# Fitting a minibinder to 1,4-dihydroxy-2-naphthoyl-CoA hydrolase

The starting design, a 64-residue minibinder, lay with its second strand alongside a strand of its target, 1,4-dihydroxy-2-naphthoyl-CoA hydrolase. All structures and binding outcomes described here were computed, not measured.

Target sequence: MLLCRTVRFGDTDAAGVVHFARLLSWCHEAYEESLERYGIAAAAIFPGTAAERPAIALPIVHCSADFRRPLVCGDPLAIALEPLRIDPGCFELRYRFSSAGEPVAEGLTRHLAIDSRSRQRCSLPEPIQRWLEASALQGGIQPL

Starting binder: GRREIVLEAVVRNEPGVDAFLAVAEAIAALPEHGYPVTLEVDRDYDPETETITVIARITWNDDN

Predicted starting complex, target first:
């Protein structure tokens, strides 16, 4: 899955370069967009205005980022997302960032399924399992 | 040389408390750094104490 945007003034700090923490926000935006394109509603996965929280939470338990050079307002940005199932209750997302065709950053998030009531590890929700299986097909994740 | 900053936040696992926000605020306050820069964040839940520990490691090279 590919997400494209332009670095905006609000993404930069007082020195005029992209704030380091912004990379993590972009990773999460790409993750959300991939789920949405597949047809998974945000309310099924993330807490929000719903009366009850989802039965299975998917917290991020590890993330990493490698930011190679500064980015500035107006730079083009492409984010390639690659989901990978690690085990029945865990998956990782890899993010590759490029600007004008050049690699500029990489990110990784690891997600763990937790039963919201018991607070214990459990299997991934079936929609997430299908989303991961779809990502294993040639060409990555496709819309429903 | 190689520079490293390690940030740790330990918070109670309570409604309205967000360990990720606490770490994000600390990351946003980081001083100027070189490139490339790497970040690793680990989150761990301890059910015995009902706490969440978040450790962030930020590293870069400093050419002097």
């Amino acid at each position: 899955m590919l997400l494209c945007r332009t670095v905006r003034f609000g993404d930069t700090d007082a020195a005029g370069v992209v704030h380091f923490a912004r990379l993590l926000s972009w990773c999460h935006e790409a993750y959300e967009e991939s789920l949405e394109r597949y047809g998974i509603a945000a309310a099924a996965i993330f807490p929000g205005t719903a009366a009850e929280r989802p039965a299975i939470a998917l917290p991020i338990v590890h993330c990493s980022a490698d930011f190679r050079r500064p980015l500035v307002c107006g730079d083009p940005l492409a984010i390639a997302l690659e989901p990978l199932r690690i085990d029945p209750g865990c998956f990782e997302l890899r993010y590759r960032f490029s600007s004008a065709g050049e690699p500029v950053a990489e990110g990784l998030t690891r997600h763990l399924a937790i039963d919201s009531r018991s607070r214990q590890r459990c299997s991934l929700p079936e929609p997430i399992q299908r989303w991961l299986e779809a990502s294993a097909l040639q060409g990555g994740i496709q819309p429903l | 040389g190689r520079r490293e900053i390690v940030l740790e936040a330990v918070v109670r696992n309570e409604p309205g408390v967000d360990a990720f926000l606490a770490v994000a605020e600390a990351i946003a306050a980081l001083p100027e750094h070189g490139y490339p820069v790497t970040l690793e964040v680990d989150r761990d839940y301890d059910p015995e104490t009902e706490t969440i520990t978040v450790i962030a490691r930020i590293t870069w090279n400093d050419d002097n």

Binder residues V37, L39, V41 and R43 made backbone hydrogen bonds with target F67, A65, C63 and V61, respectively. Just before that strand, binder Y35 rested on target F67 through P70, while the binder's helix met target H19 and A21. Each trial made one or more replacements in the parent sequence, the best binder up to that point.

## The pairing strand and the loop before it

Trial 1 made the replacement Y35S, and the design ranked worse. The tyrosine had lain against target F67, R68, R69 and P70; with serine, the model could not place the binder confidently. A broad ring probably covered this patch in a way that a small polar side chain could not.

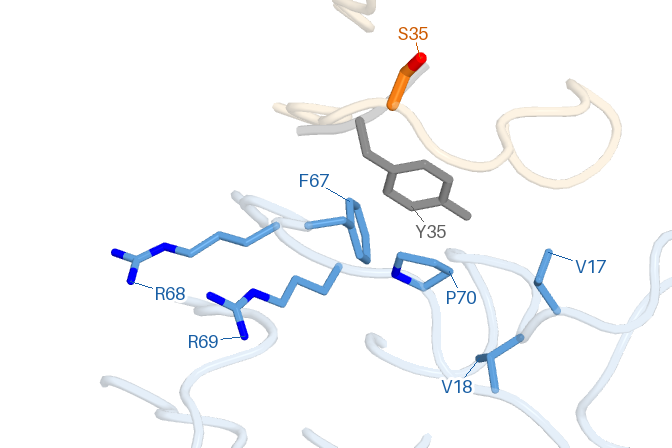
Y35S near target F67, R68, R69 and P70, with the old side chain gray, the new one orange and target residues blue. Throughout, dashed lines are the polar contacts of just the one model drawn; the discussion ignores those that don't recur across predictions.

With E40D in trial 2, the modelled interaction stayed about the same, and the parent sequence was kept. The glutamate on the binder's strand had only grazed target C63 and S64. The shorter aspartate grazed these and H62, so little seemed to depend on this acid's length.

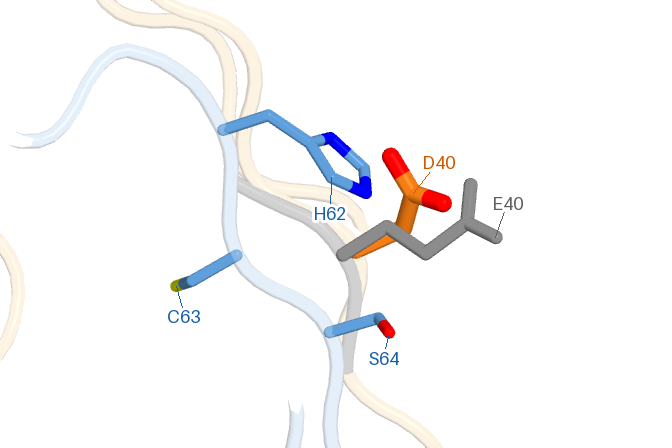
E40D beside target H62, C63 and S64.

Trial 3, R43K, ranked about level with the parent sequence and was not adopted. Lysine preserved both the backbone hydrogen bond and the packing with target V61, suggesting that neither needed arginine's particular tip.

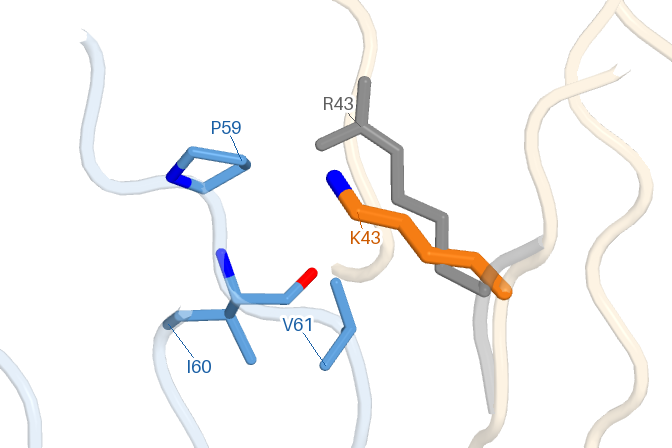
R43K beside target P59, I60 and V61.

E32H, in trial 4, made the binder more likely to bind, by the model, and gave a new parent sequence. The loop glutamate had barely reached target A15, whereas histidine packed against target V17. Nearby, binder L30 gained a backbone hydrogen bond to target H19, and binder H33 settled on target F20 as binder L39 left it. A mostly neutral ring plausibly suited the nonpolar valine better than an acid did.

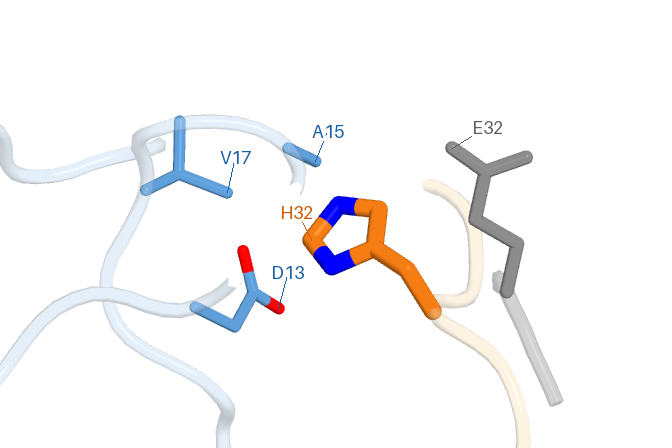
E32H near target D13, A15 and V17.

Trial 5 combined H32G, Y35D and P36R, and the modelled interaction got weaker. Glycine traded the packing on target V17 for a backbone hydrogen bond with target F20, which binder H33 no longer touched. Aspartate held none of the tyrosine's contacts, and arginine, like proline, only skimmed the target. Losing two rings may have mattered, but the effects could not be separated.

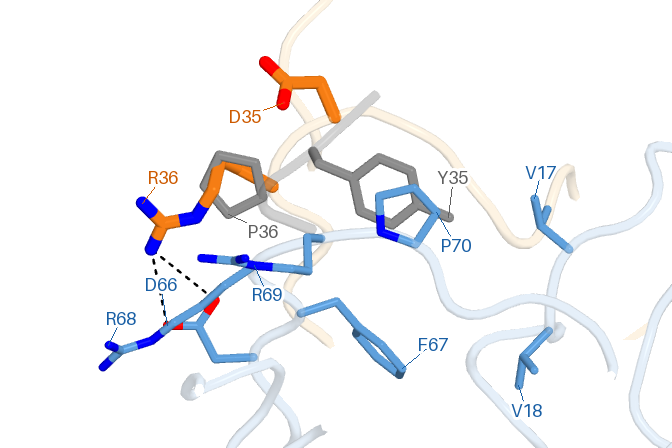
Y35D and P36R near target V17, V18 and D66 through P70.

## The strand and the neighbouring helix

In trial 6, R43N left the ranking essentially unchanged and was set aside. Asparagine retained arginine's contacts with target V61 and added a hydrogen bond to the backbone of target I60. Binder F20 also reached target L24, H28 and C63, but the extra contacts brought no clear advantage.

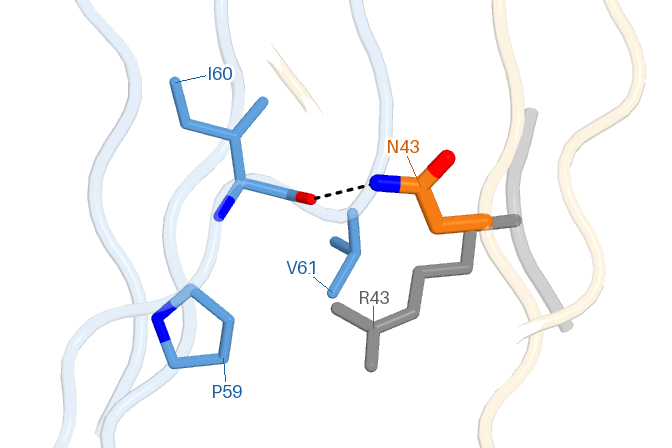
R43N beside target P59, I60 and V61.

The design ranked worse with T38L in trial 7. Threonine had brushed target A65 and D66, and leucine brushed A65 and F67. Despite new packing by binder F20 and P36, the loop lost its L30, H33 and Y35 contacts with target H19, F20 and R68, respectively. The cost may have come from unsettling that loop.

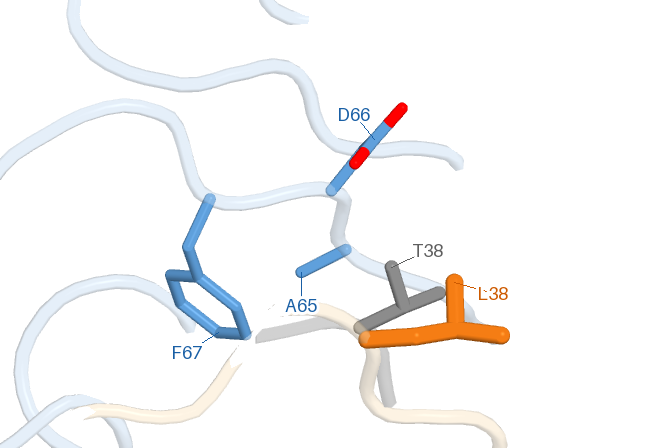
T38L beside target A65, D66 and F67.

Trial 8 brought together A28L, D42A and R43Q, leaving the binder less likely to bind, by the model. On the helix, leucine packed against target H19 and A21, which alanine had hardly touched. Glutamine kept the contacts with target V61 and added others with I60. However, D42A removed a hydrogen bond to target H62, and binder V37 stopped packing on target F67. No single replacement could be blamed.

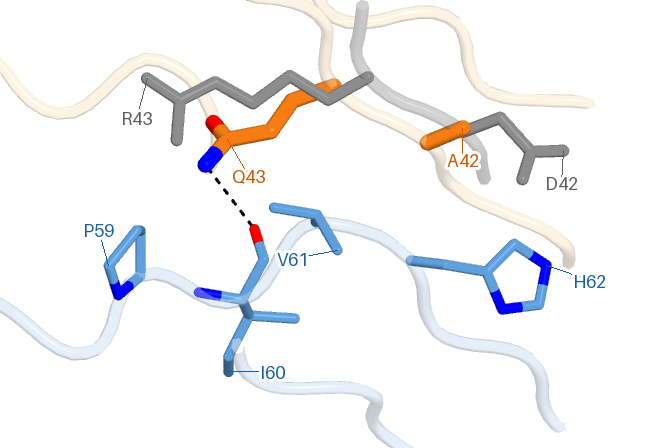
R43Q and D42A near target P59, I60, V61 and H62.

The modelled interaction weakened in trial 9, with I27L, Y35L and E40D. At helix position 27, leucine kept target F20 but lost A21. At 35, leucine barely met target F67 and missed the rest of the tyrosine's patch, while position 40 stayed peripheral. E40D alone had been neutral earlier, so the leucines were the likelier cause.

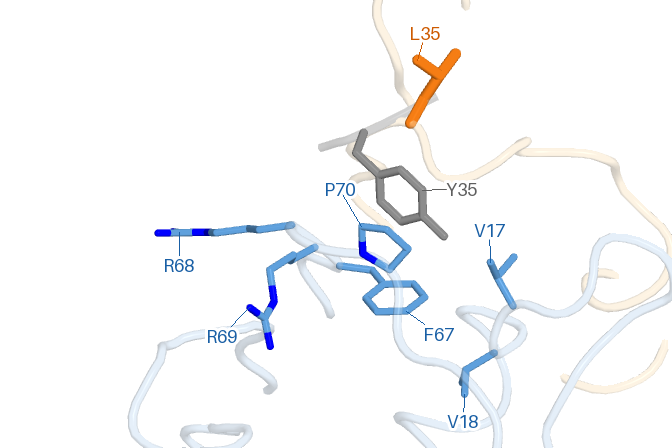
Y35L near target V17, V18 and F67 through P70.

Trial 10 tested V37W, which ranked worse. Like valine, tryptophan packed on target F20 and F67 and kept the backbone bond with F67. Yet binder L30 and H33 lost their holds on target H19 and F20, perhaps because the bulky ring crowded the loop.

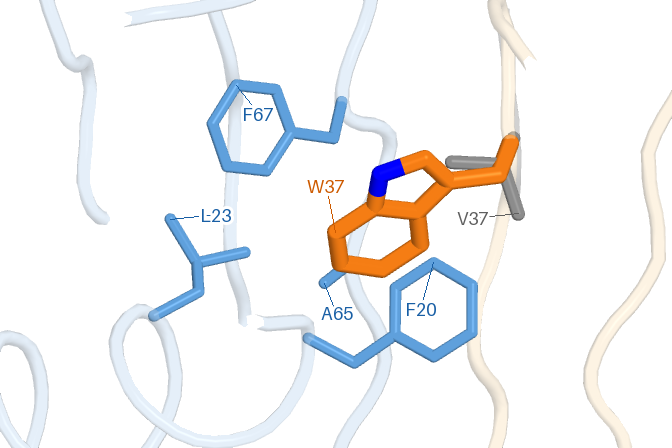
V37W among target F20, L23, A65 and F67.

## Around target F20 and F67

After P36T in trial 11, the binder was less likely to bind, by the model, and had no reliable placement. The proline had only lightly touched target D66, F67 and R68, so its contacts did not explain the result. Its rigidity may have shaped the loop's entry into the strand.

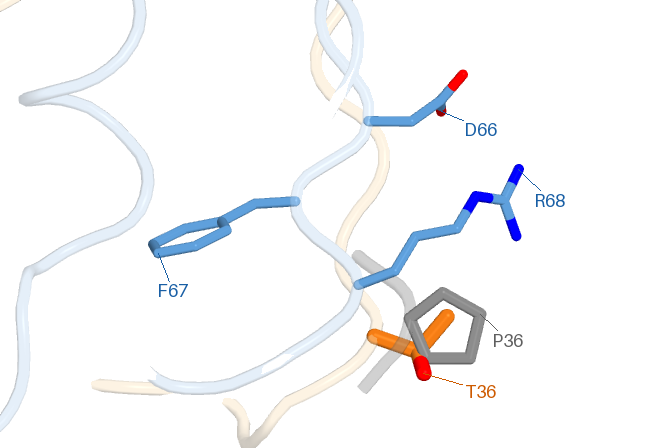
P36T near target D66, F67 and R68.

Trial 12 introduced P31L, P36I and N61D and ranked far worse, with no dependable model of the complex. Binder P31 had skimmed target H19 and F20, P36 had been similarly marginal, and N61 had made no lasting contact. Removing both prolines might have loosened the loop, though N61D could also have contributed.

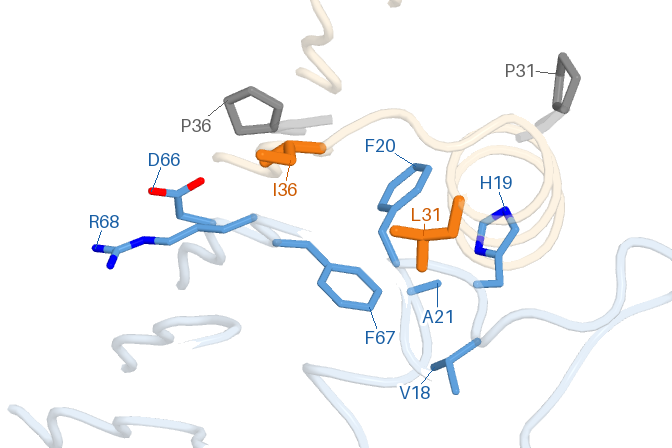
P31L and P36I, with the variant laid onto the earlier design's pose, near target V18 through A21 and D66 through R68.

With A28T, V37L and I58T in trial 13, the modelled interaction got stronger, and all three entered the parent sequence. Threonine at 28 packed on target F20 and A21, where alanine had made only glancing contact. Leucine at 37 kept target F20 and the backbone bond with F67 but lost the F67 packing. Position 58, on the third strand, still touched target F20.

Elsewhere, binder N13 gained a backbone hydrogen bond to target R119 and binder F20 reached target H62 and C63, while binder I27, L30 and H33 each lost a contact. The benefit could be credited only to the combination.

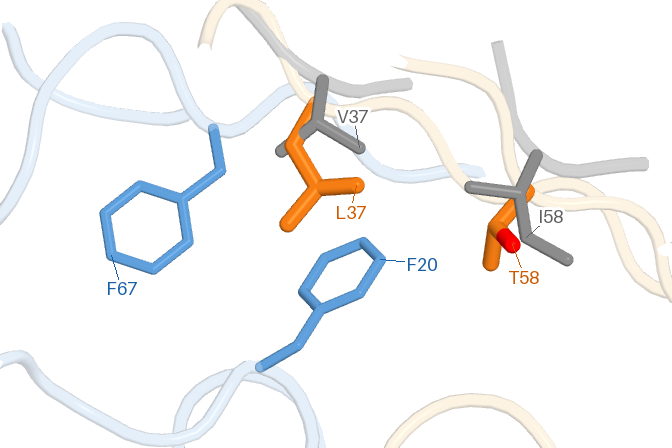
V37L and I58T near target F20 and F67.

## Near target R119 and V61

P15E, in trial 14, made the binder far less likely to bind, by the model. The loop proline had packed on target R119, but glutamate found no steady partner, even with that positive charge available. Binder T58 also came away from target F20.

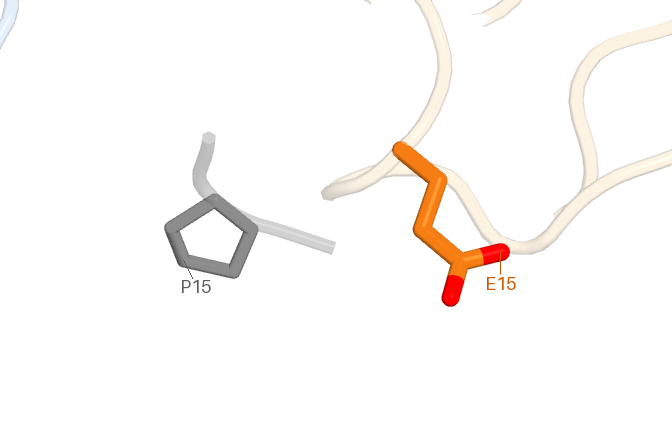
P15E, with the old binder laid onto the new pose and no target residue close enough to be drawn.

Trial 15 tried P15G, which ranked about the same and was not retained. Glycine also lost the packing on target R119, binder N13 lost its bond there, and binder R43 came close to that like-charged residue. Proline's contact therefore looked dispensable, and its loss alone could not explain the glutamate result.

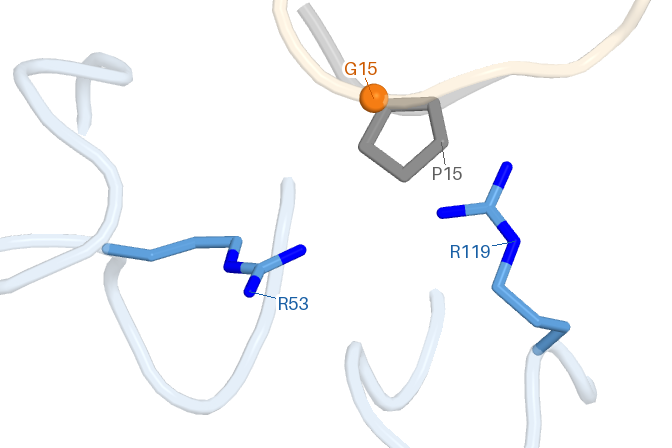
P15G near target R53 and R119.

In trial 16, R43L ranked better and was carried forward. Leucine kept arginine's backbone bond and packing with target V61, but the binder shifted. Binder D18 gained a hydrogen bond to target H28, binder F20 moved from target V61 and H62 onto L24 and T109, and binder N13 released target R119. Lysine and asparagine had made little difference in earlier parent sequences, so a fully nonpolar partner may have suited V61 better.

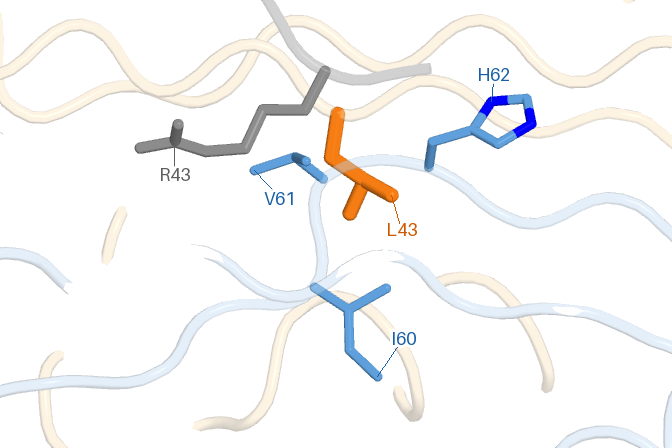
R43L beside target I60, V61 and H62.

## What the target wants from a binder

The best design carried A28T, E32H, V37L, R43L and I58T. It ranked far better than the start, with a confidently predicted interface.

Final binder: GRREIVLEAVVRNEPGVDAFLAVAEAITALPHHGYPLTLEVDLDYDPETETITVIARTTWNDDN

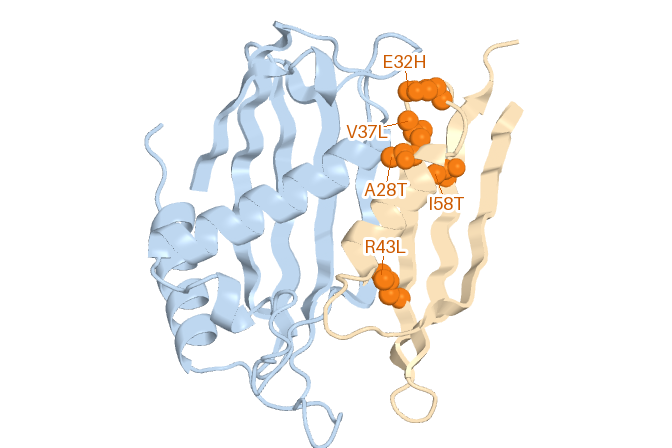
The final complex, with the target pale blue, the binder pale orange and side chains that differ from the start as orange spheres.

The predictions favored a binder strand paired along target V61 through F67, with medium-sized nonpolar side chains at 37, 39 and 43 and an aspartate at 42 bonded to target H62. Beside it, binder F20 lay against target L24, H28, I60, C63 and T109, and binder I27, T28 and T58 gathered around target F20 and A21, although none of these was tested alone.

In the loop, the model preferred tyrosine at 35 over target F67 through P70, proline at 36, and histidine at 32, which ended up against target D13 and H19. The replacements to avoid, by these predictions, were smaller side chains at 35, tryptophan at 37, leucine at 38, glutamate at 15 and anything tried in place of P36.